# Side-chain choices in an antibody against a Halodesulfovibrio helix-turn-helix protein

How can antibody loops grip a surface where charged and polar side chains lie among nonpolar ones, spread over helices, loops and a chain end? That is the problem posed by this HTH cro/C1-type domain-containing protein from Halodesulfovibrio. All structures and binding changes here are calculated, and no experiment has checked them.

Target: MATIAGRNRKPWAIREYLHGQGHTMASVAKEIGVSAVQVRKTIVGDDDSQRVLAALIELGCPRKVLSLPDSMKMKQAV

Starting Fv: VH: QVQLKESGPGLVAPSQSLSITCTVSGLSLSTNSSNWVRQPPGKGLEWLGMIGVDGETTYNSTLKSRLSISKDNSKSQIFLKMNSLQTIDDARYYCVRAGKRGHRFAYWGQGTLVTVSA VL: QAVVTQESALTTSPGETVTLTCRSSTGAITFLTSANWVQEKPDHLFTGLIGAFGKRVPGVPARFSGSLIGDKAALTITGAQTEDEAIYFCALTRNGIAVFGGGTKLTVL

Structure prediction before any mutation:
């Protein structure tokens, strides 16, 4: 079942962006130390993993296709 | 081969606006984000802001009220506008293009020197 | 606003391994933070070295590696060379915002 934020995530656009960057769900999973299942669940909107969403942000994935949960929309210092 | 070239006014009178154009070749603006960074003489780097692939902007919070970043994907151009310049804004201004795989500051232009002087 | 702190200067010798560090005034670096490393050589020649996930920009020599260690980001040069004499900036990024450190002048003697 999709999370509240995940309902509006655009999985096709996210996957196309990753492919254009030379990434797959598996390669992102390897880089950030999580399972490929967790990456897929987050991309399709069944989960709101902050680790996965932060990685997608740092890869430059457009915010409008990510549909970030409220916990990630706050301005934060580095 | 990725190339970036900044074109700016050189000299700006105090309280006036700065406009700089960055022309990019070798990579599409629709695939990766672009940043503006400046370096005052003899000092370090200061990030000004970023424009993402979808045109969404993020700015340095201390400068946000004076900054505007935009782009034209069809012309491969990125634009910086900064208002109300003072001598503290003297710097070399750089256009910086992200690379693939999260390389946010991968490719740099040569920079354009901006001096604020009466 | 966060302040990003780097060593002001470091000296090494050819063949030695040297590590430059970078930390945020707001405390420990978490998995939500990315570190990017940039090299400045004369005259105003900037090149990206390391991006998110510690990945080198294409063409950057393998002796450069990036990591997040404890509360710091680190750039390690394994087997420093004389041409590595330069100023090295880190940028800590999170949620689109970037903050550059003050830069480390690396001297190779």
């Amino acid at each position: 079942m999709a999370t509240i934020a995940g309902r509006n995530r655009k999985p096709w656009a996210i996957r196309e962006y990753l492919h254009g960057q030379g990434h797959t769900m598996a390669s992102v999973a390897k880089e950030i130390g999580v399972s490929a299942v967790q990456v897929r669940k987050t991309i399709v909107g069944d989960d709101d993993s902050q680790r996965v969403l932060a990685a997608l942000i740092e890869l430059g994935c457009p915010r409008k296709v990510l549909s970030l949960p409220d916990s990630m929309k706050m301005k934060q210092a580095v | 081969q990725v190339q970036l070239k900044e074109s700016g006014p050189g000299l700006v009178a105090p309280s006036q606006s700065l406009s700089i154009t960055c022309t990019v070749s070798g990579l599409s603006l629709s695939t990766n984000s672009s940043n503006w960074v400046r370096q005052p003489p003899g000092k370090g780097l200061e990030w000004l802001g970023m424009i993402g692939v979808d045109g969404e902007t993020t700015y340095n919070s201390t400068l946000k009220s004076r900054l505007s970043i935009s782009k034209d994907n069809s012309k491969s151009q990125i634009f910086l506008k900064m208002n109300s310049l003072q001598t503290i804004d003297d710097a070399r201004y750089y256009c910086v293009r992200a690379g693939k795989r999260g390389h946010r500051f991968a490719y740099w232009g040569q920079g354009t020197l901006v001096t604020v002087s009466a | 606003q966060a302040v990003v702190t780097q060593e002001s200067a470091l000296t090494t010798s050819p063949g030695e391994t040297v590590t430059l560090t970078c930390r945020s005034s707001t405390g420990a670096i978490t998995f939500l933070t990315s570190a990017n490393w940039v090299q400045e050589k004369p005259d105003h020649l900037f090149t990206g070295l390391i991006g998110a996930f510690g990945k080198r920009v294409p063409g950057v020599p393998a002796r450069f590696s990036g990591s997040l260690i404890g509360d710091k980001a680190a750039l390690t040069i394994t087997g420093a060379q004389t041409e590595d004499e330069a100023i090295y900036f880190c940028a800590l990024t999170r949620n689109g915002i970037a903050v550059f450190g003050g830069g480390t002048k690396l001297t190779v003697l």

Numbering is sequential along each chain. Antibody residues carry VH or VL, and the rest are the target's. Each mutant is compared with the parent sequence, the best design so far.

## 1. VL G96N

Q: VL Gly96 in CDR-L3 only grazes Ile57 and Arg63. What does asparagine do?

A: Predicted binding is improved, and the swap is kept. VL Asn96 rests against Arg63, which gains a salt bridge to VH Glu56 and a hydrogen bond to VH Thr58, while VL Leu32 leaves Gln50. The added side chain may help position the arginine.

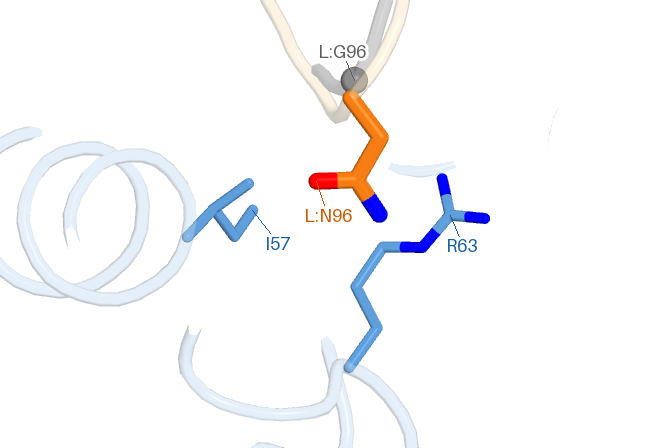
VL G96N near Ile57 and Arg63, with the old residue gray, the new one orange and target residues blue. Only one of the repeated predictions is pictured each time, with dashes for its possible hydrogen bonds; the description keeps to bonds found in a majority of the models.

## 2. VL I97S

Q: Neighboring VL Ile97 brushes Val78. How does serine compare?

A: This mutant is a poorer predicted binder. Serine makes the same faint contact, so contacts do not explain the result. The loop may prefer a nonpolar residue here.

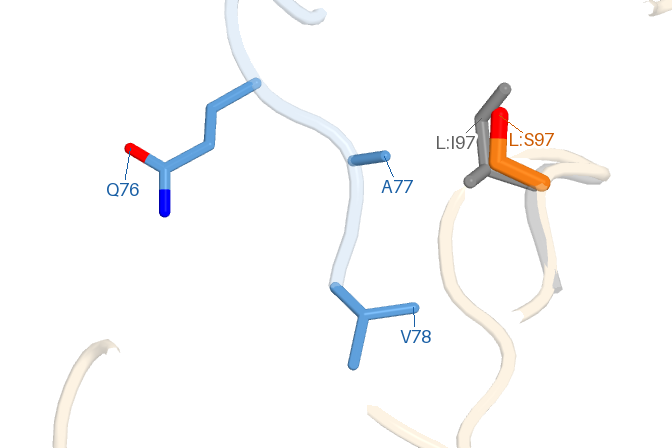
VL I97S beside Gln76, Ala77 and Val78.

## 3. VH E56W

Q: VH Glu56 in CDR-H2 forms a salt bridge with Arg63. What happens with tryptophan?

A: The calculation favors the swap, which joins the parent sequence. The indole lies against Arg63, and VH Asp54 gains hydrogen bonds to the backbone of Arg63 and Lys64. Arg63 loses its bonds to VH Thr58 and the VL Asn95 backbone. Aromatic rings pair well with arginine, which, with the new bonds, may outweigh the losses.

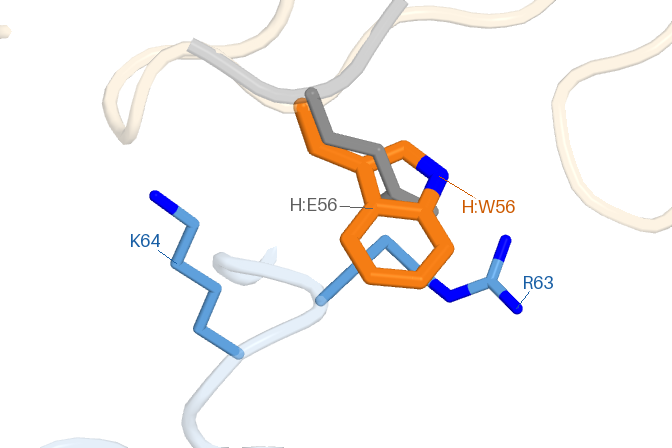
VH E56W with Arg63 and Lys64.

## 4. VL F53H

Q: VL Phe53 in CDR-L2 packs against Glu31, Ile32, Ala55 and Leu59. Can histidine stand in?

A: The mutant is predicted to bind far more weakly, and no reliable complex emerges. A smaller, polar ring probably suits this largely nonpolar patch poorly.

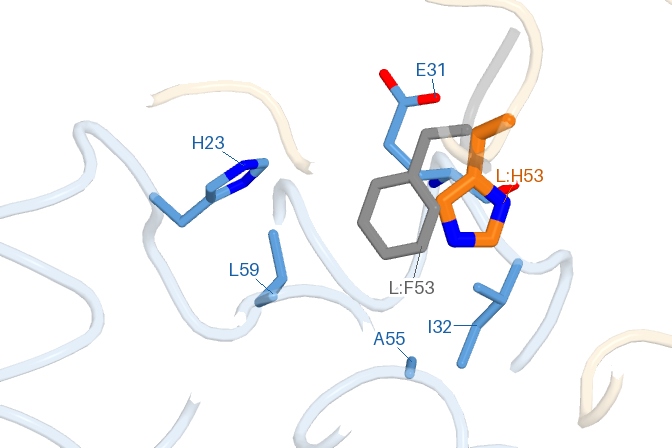
VL F53H overlaid on the parent's pose, near Glu31, Ile32, Ala55 and Leu59.

## 5. VH D54S

Q: VH Asp54 in CDR-H2 touches Pro62 and Lys64 and hydrogen-bonds to the Arg63 and Lys64 backbone. What does serine change?

A: Predicted binding is sharply reduced, leaving the pose uncertain. Serine plausibly lacks the reach and charge that fit aspartate to this basic stretch.

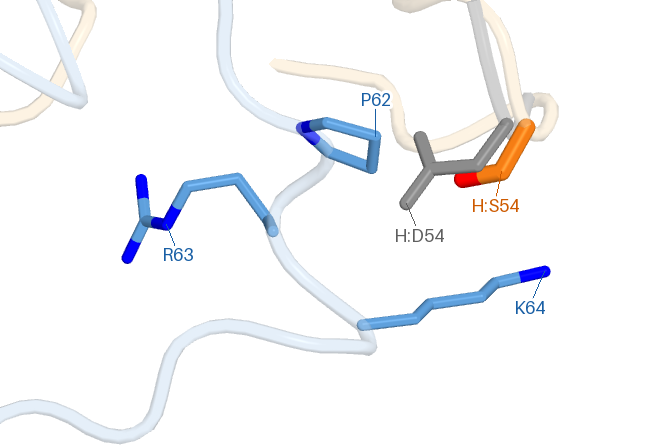
VH D54S overlaid on the parent's pose, beside Pro62, Arg63 and Lys64.

## 6. VL F53I

Q: How does isoleucine fare in place of VL Phe53, against Glu31, Ile32, Ala55 and Leu59?

A: It is expected to give a weaker binder. Isoleucine keeps Glu31 and Leu59 but misses Ile32 and Ala55, suggesting that size and shape matter as well as hydrophobicity.

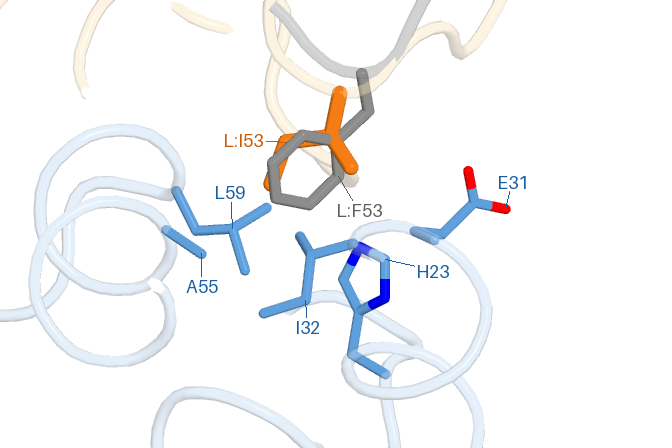
VL F53I with Glu31, Ile32, Ala55 and Leu59.

## 7. VH D54G, VL L32V and VL L92S

Q: VH Asp54 holds the stretch from Pro62 to Lys64, VL Leu32 in CDR-L1 touches Glu58, and VL Leu92 in CDR-L3 touches Val78. What follows when they become glycine, valine and serine?

A: The combination is strongly disfavored by the calculation, which finds no dependable pose. Given mutant 5, losing the aspartate could be enough, but the swaps cannot be judged separately.

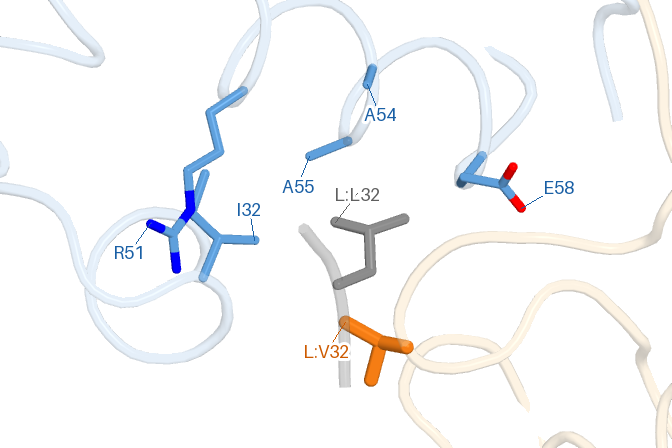
VL L32V near Ala54, Ala55 and Glu58.

## 8. VL F53K

Q: VL Phe53 contacts acidic Glu31 as well as Ile32, Ala55 and Leu59. How does lysine do?

A: The mutant is a much poorer predicted binder, with no trustworthy placement. Any attraction to Glu31, already paired with VL Lys55, probably cannot repay putting a charge against nonpolar residues.

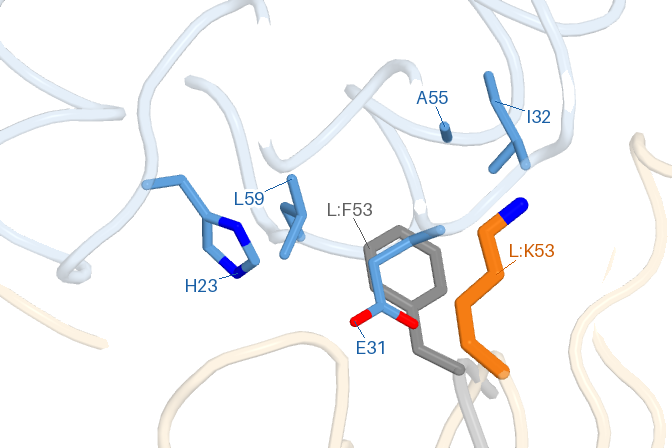
VL F53K overlaid on the parent's pose, near Glu31, Ile32, Ala55 and Leu59.

## 9. VH G102D

Q: VH Gly102 in CDR-H3 lightly touches Glu58 and Leu59. What is the effect of aspartate?

A: Predicted binding is greatly reduced, and the modelled complex is unreliable. Repulsion from Glu58, crowding or the loss of glycine's backbone freedom could each contribute.

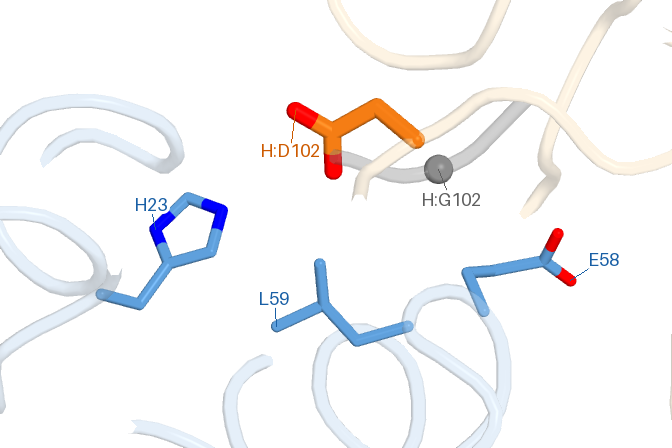
VH G102D overlaid on the parent's pose, near His23, Glu58 and Leu59.

## 10. VL F53L

Q: Can leucine take over from VL Phe53 on Glu31, Ile32, Ala55 and Leu59?

A: This mutant is predicted to bind more weakly. Only the Glu31 contact remains. Like isoleucine, leucine seems unable to span the patch as the flat phenyl ring does.

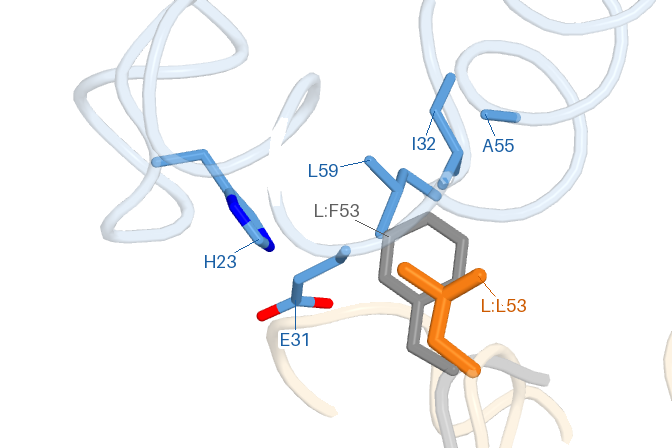
VL F53L with Glu31, Ile32, Ala55 and Leu59.

## 11. VH V53L, VH R101K and VL L32Y

Q: VH Val53 in CDR-H2 sits against Tyr17 and Pro62. VH Arg101 in CDR-H3 bonds to the Gly22 backbone and touches His23, while VL Leu32 touches Glu58. What do leucine, lysine and tyrosine do in their respective places?

A: Together they give a better predicted binder, the new parent sequence. VH Leu53 keeps the same partners. VH Lys101 gives up the Gly22 bond, lies along Gln21, Gly22 and His23, and bonds to Gln21 through its own backbone. VL Tyr32 hydrogen-bonds to Gln50 and packs against it and Met72. Broader contact may explain the gain, but no single swap can be credited.

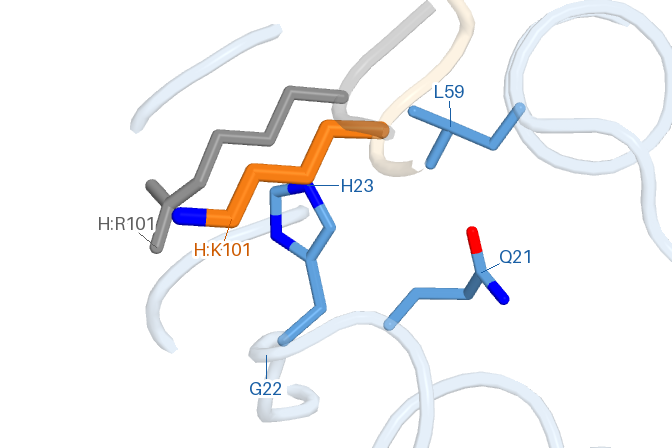
VH R101K with Gln21, Gly22, His23 and Leu59.

## 12. VL F53H

Q: In the new parent sequence, VL Phe53 still covers Glu31, Ile32, Ala55 and Leu59. How does histidine fare now?

A: Again, a far weaker binder is expected, with no settled pose. The swaps elsewhere apparently do not relieve the need for a large nonpolar ring.

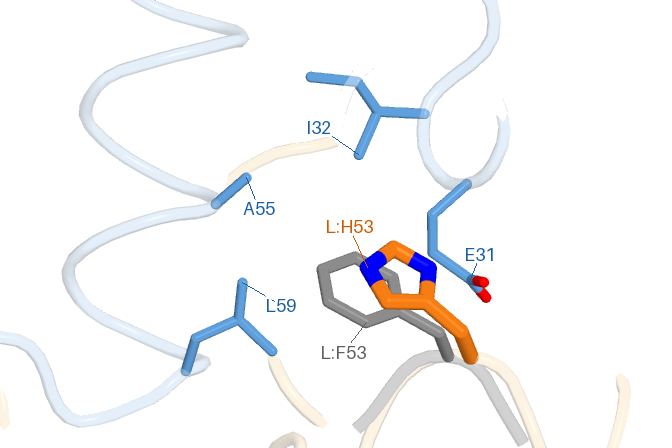
VL F53H overlaid on the new parent's pose, near Glu31, Ile32, Ala55 and Leu59.

## 13. VL I97V

Q: VL Ile97 makes only glancing contact with Val78. What does valine do?

A: Predicted binding is essentially unchanged, and the parent sequence stays. The contact remains faint. Set beside serine, this suggests that a branched nonpolar side chain matters more than its exact length.

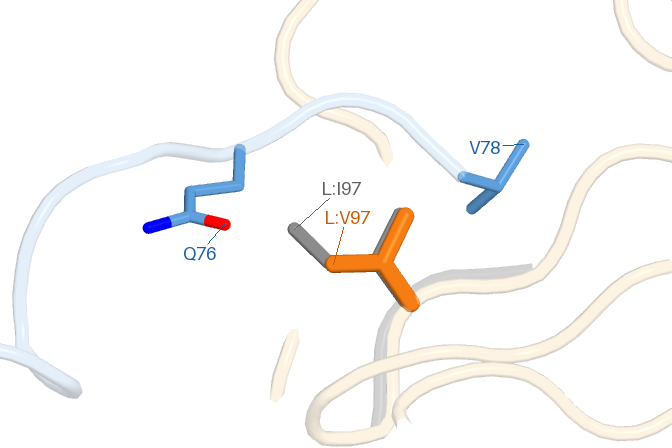
VL I97V near Gln76 and Val78.

## 14. VH L53F

Q: VH Leu53 packs against Tyr17 and Pro62. What about phenylalanine?

A: The calculation strongly disfavors it. The ring keeps both partners, but the VH Thr31 backbone loses its bond to Gln21, and VL Ser24 and VL Leu92 lose Val78. The extra bulk may shift the target and loosen distant contacts.

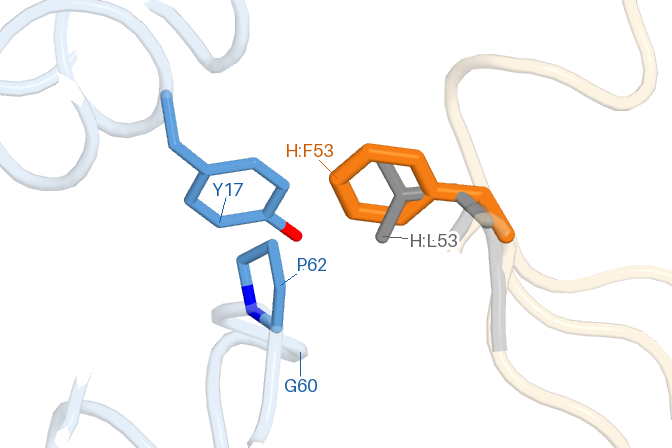
VH L53F with Tyr17, Gly60 and Pro62.

## 15. VL T33I

Q: VL Thr33 in CDR-L1 has no consistent target contact. What does isoleucine change?

A: Predicted binding is about the same, so the swap is not kept. Isoleucine reaches Val78, but further packing on this already well-contacted terminal residue seems to add little.

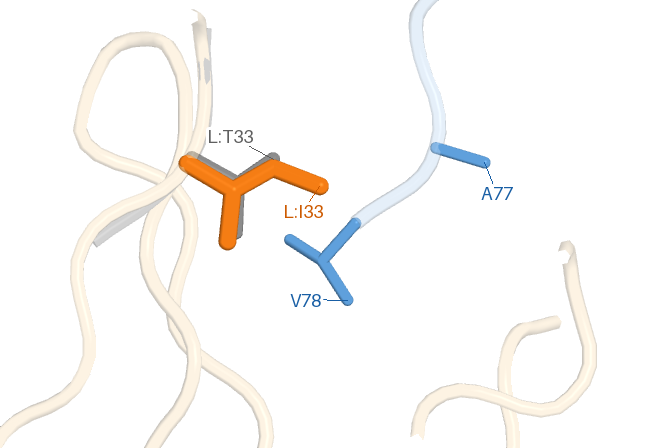
VL T33I beside Ala77 and Val78.

## 16. VL A52Y

Q: VL Ala52 in CDR-L2 just grazes Glu58. How does tyrosine compare?

A: Predicted binding is reduced. Tyrosine contacts Ala55, Glu58 and Leu59, VL Tyr32 gains Arg51 and Ala54, and VL Ala2 meets Val78. However, the hydrogen bonds from VL Tyr32 to Gln50 and VL Ser34 to Glu58 disappear, as does VL Phe31's contact with Gln50. The ring probably displaces interactions worth more than those it adds.

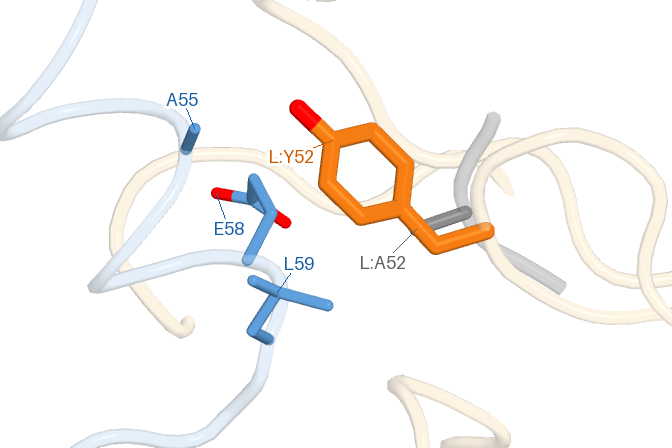
VL A52Y with Ala55, Glu58 and Leu59.

## What the target asks of a binder

Mutant 11 is the best design overall, carrying VH V53L, E56W and R101K with VL L32Y and G96N. It is predicted to bind far more tightly than the starting Fv, with a confidently modelled interface.

Final Fv: VH: QVQLKESGPGLVAPSQSLSITCTVSGLSLSTNSSNWVRQPPGKGLEWLGMIGLDGWTTYNSTLKSRLSISKDNSKSQIFLKMNSLQTIDDARYYCVRAGKKGHRFAYWGQGTLVTVSA VL: QAVVTQESALTTSPGETVTLTCRSSTGAITFYTSANWVQEKPDHLFTGLIGAFGKRVPGVPARFSGSLIGDKAALTITGAQTEDEAIYFCALTRNNIAVFGGGTKLTVL

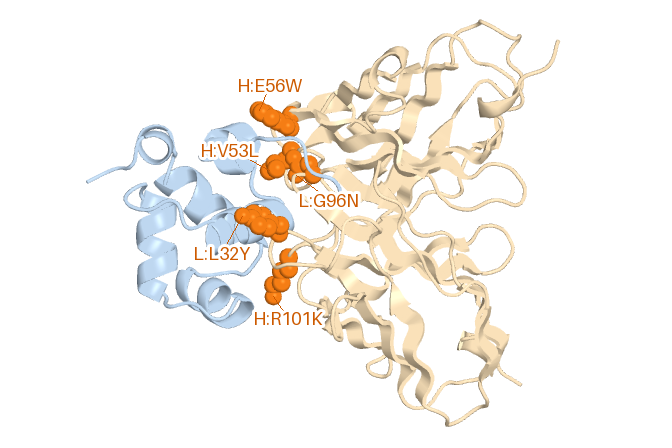
The final complex, with the target pale blue, the binder pale orange and side chains that differ from the start as orange spheres.

The predictions favor phenylalanine at VL 53, across the helical patch of Glu31, Ile32, Ala55 and Leu59. Around Pro62, Arg63 and Lys64, they favor aspartate at VH 54 for backbone hydrogen bonds, with tryptophan at VH 56 and asparagine at VL 96 against the arginine. Leucine at VH 53, lysine at VH 101 and tyrosine at VL 32 are favored as a set, and VL 97 accepts isoleucine or valine.

The modelled interface also relies on hydrogen bonds to Gln21 from VH Thr31 and Asn32, to Glu58 from VL Ser34 and Thr93, and to Val78 from VL Ser24 and Thr26, though none of these antibody positions is varied.

The calculations argue against polar, charged or aliphatic replacements at VL 53, a shortened VH 54, serine at VL 97, aspartate at VH 102, and bulky rings at VH 53 or VL 52. Added contact alone does not ensure better predicted binding, especially when it costs existing hydrogen bonds.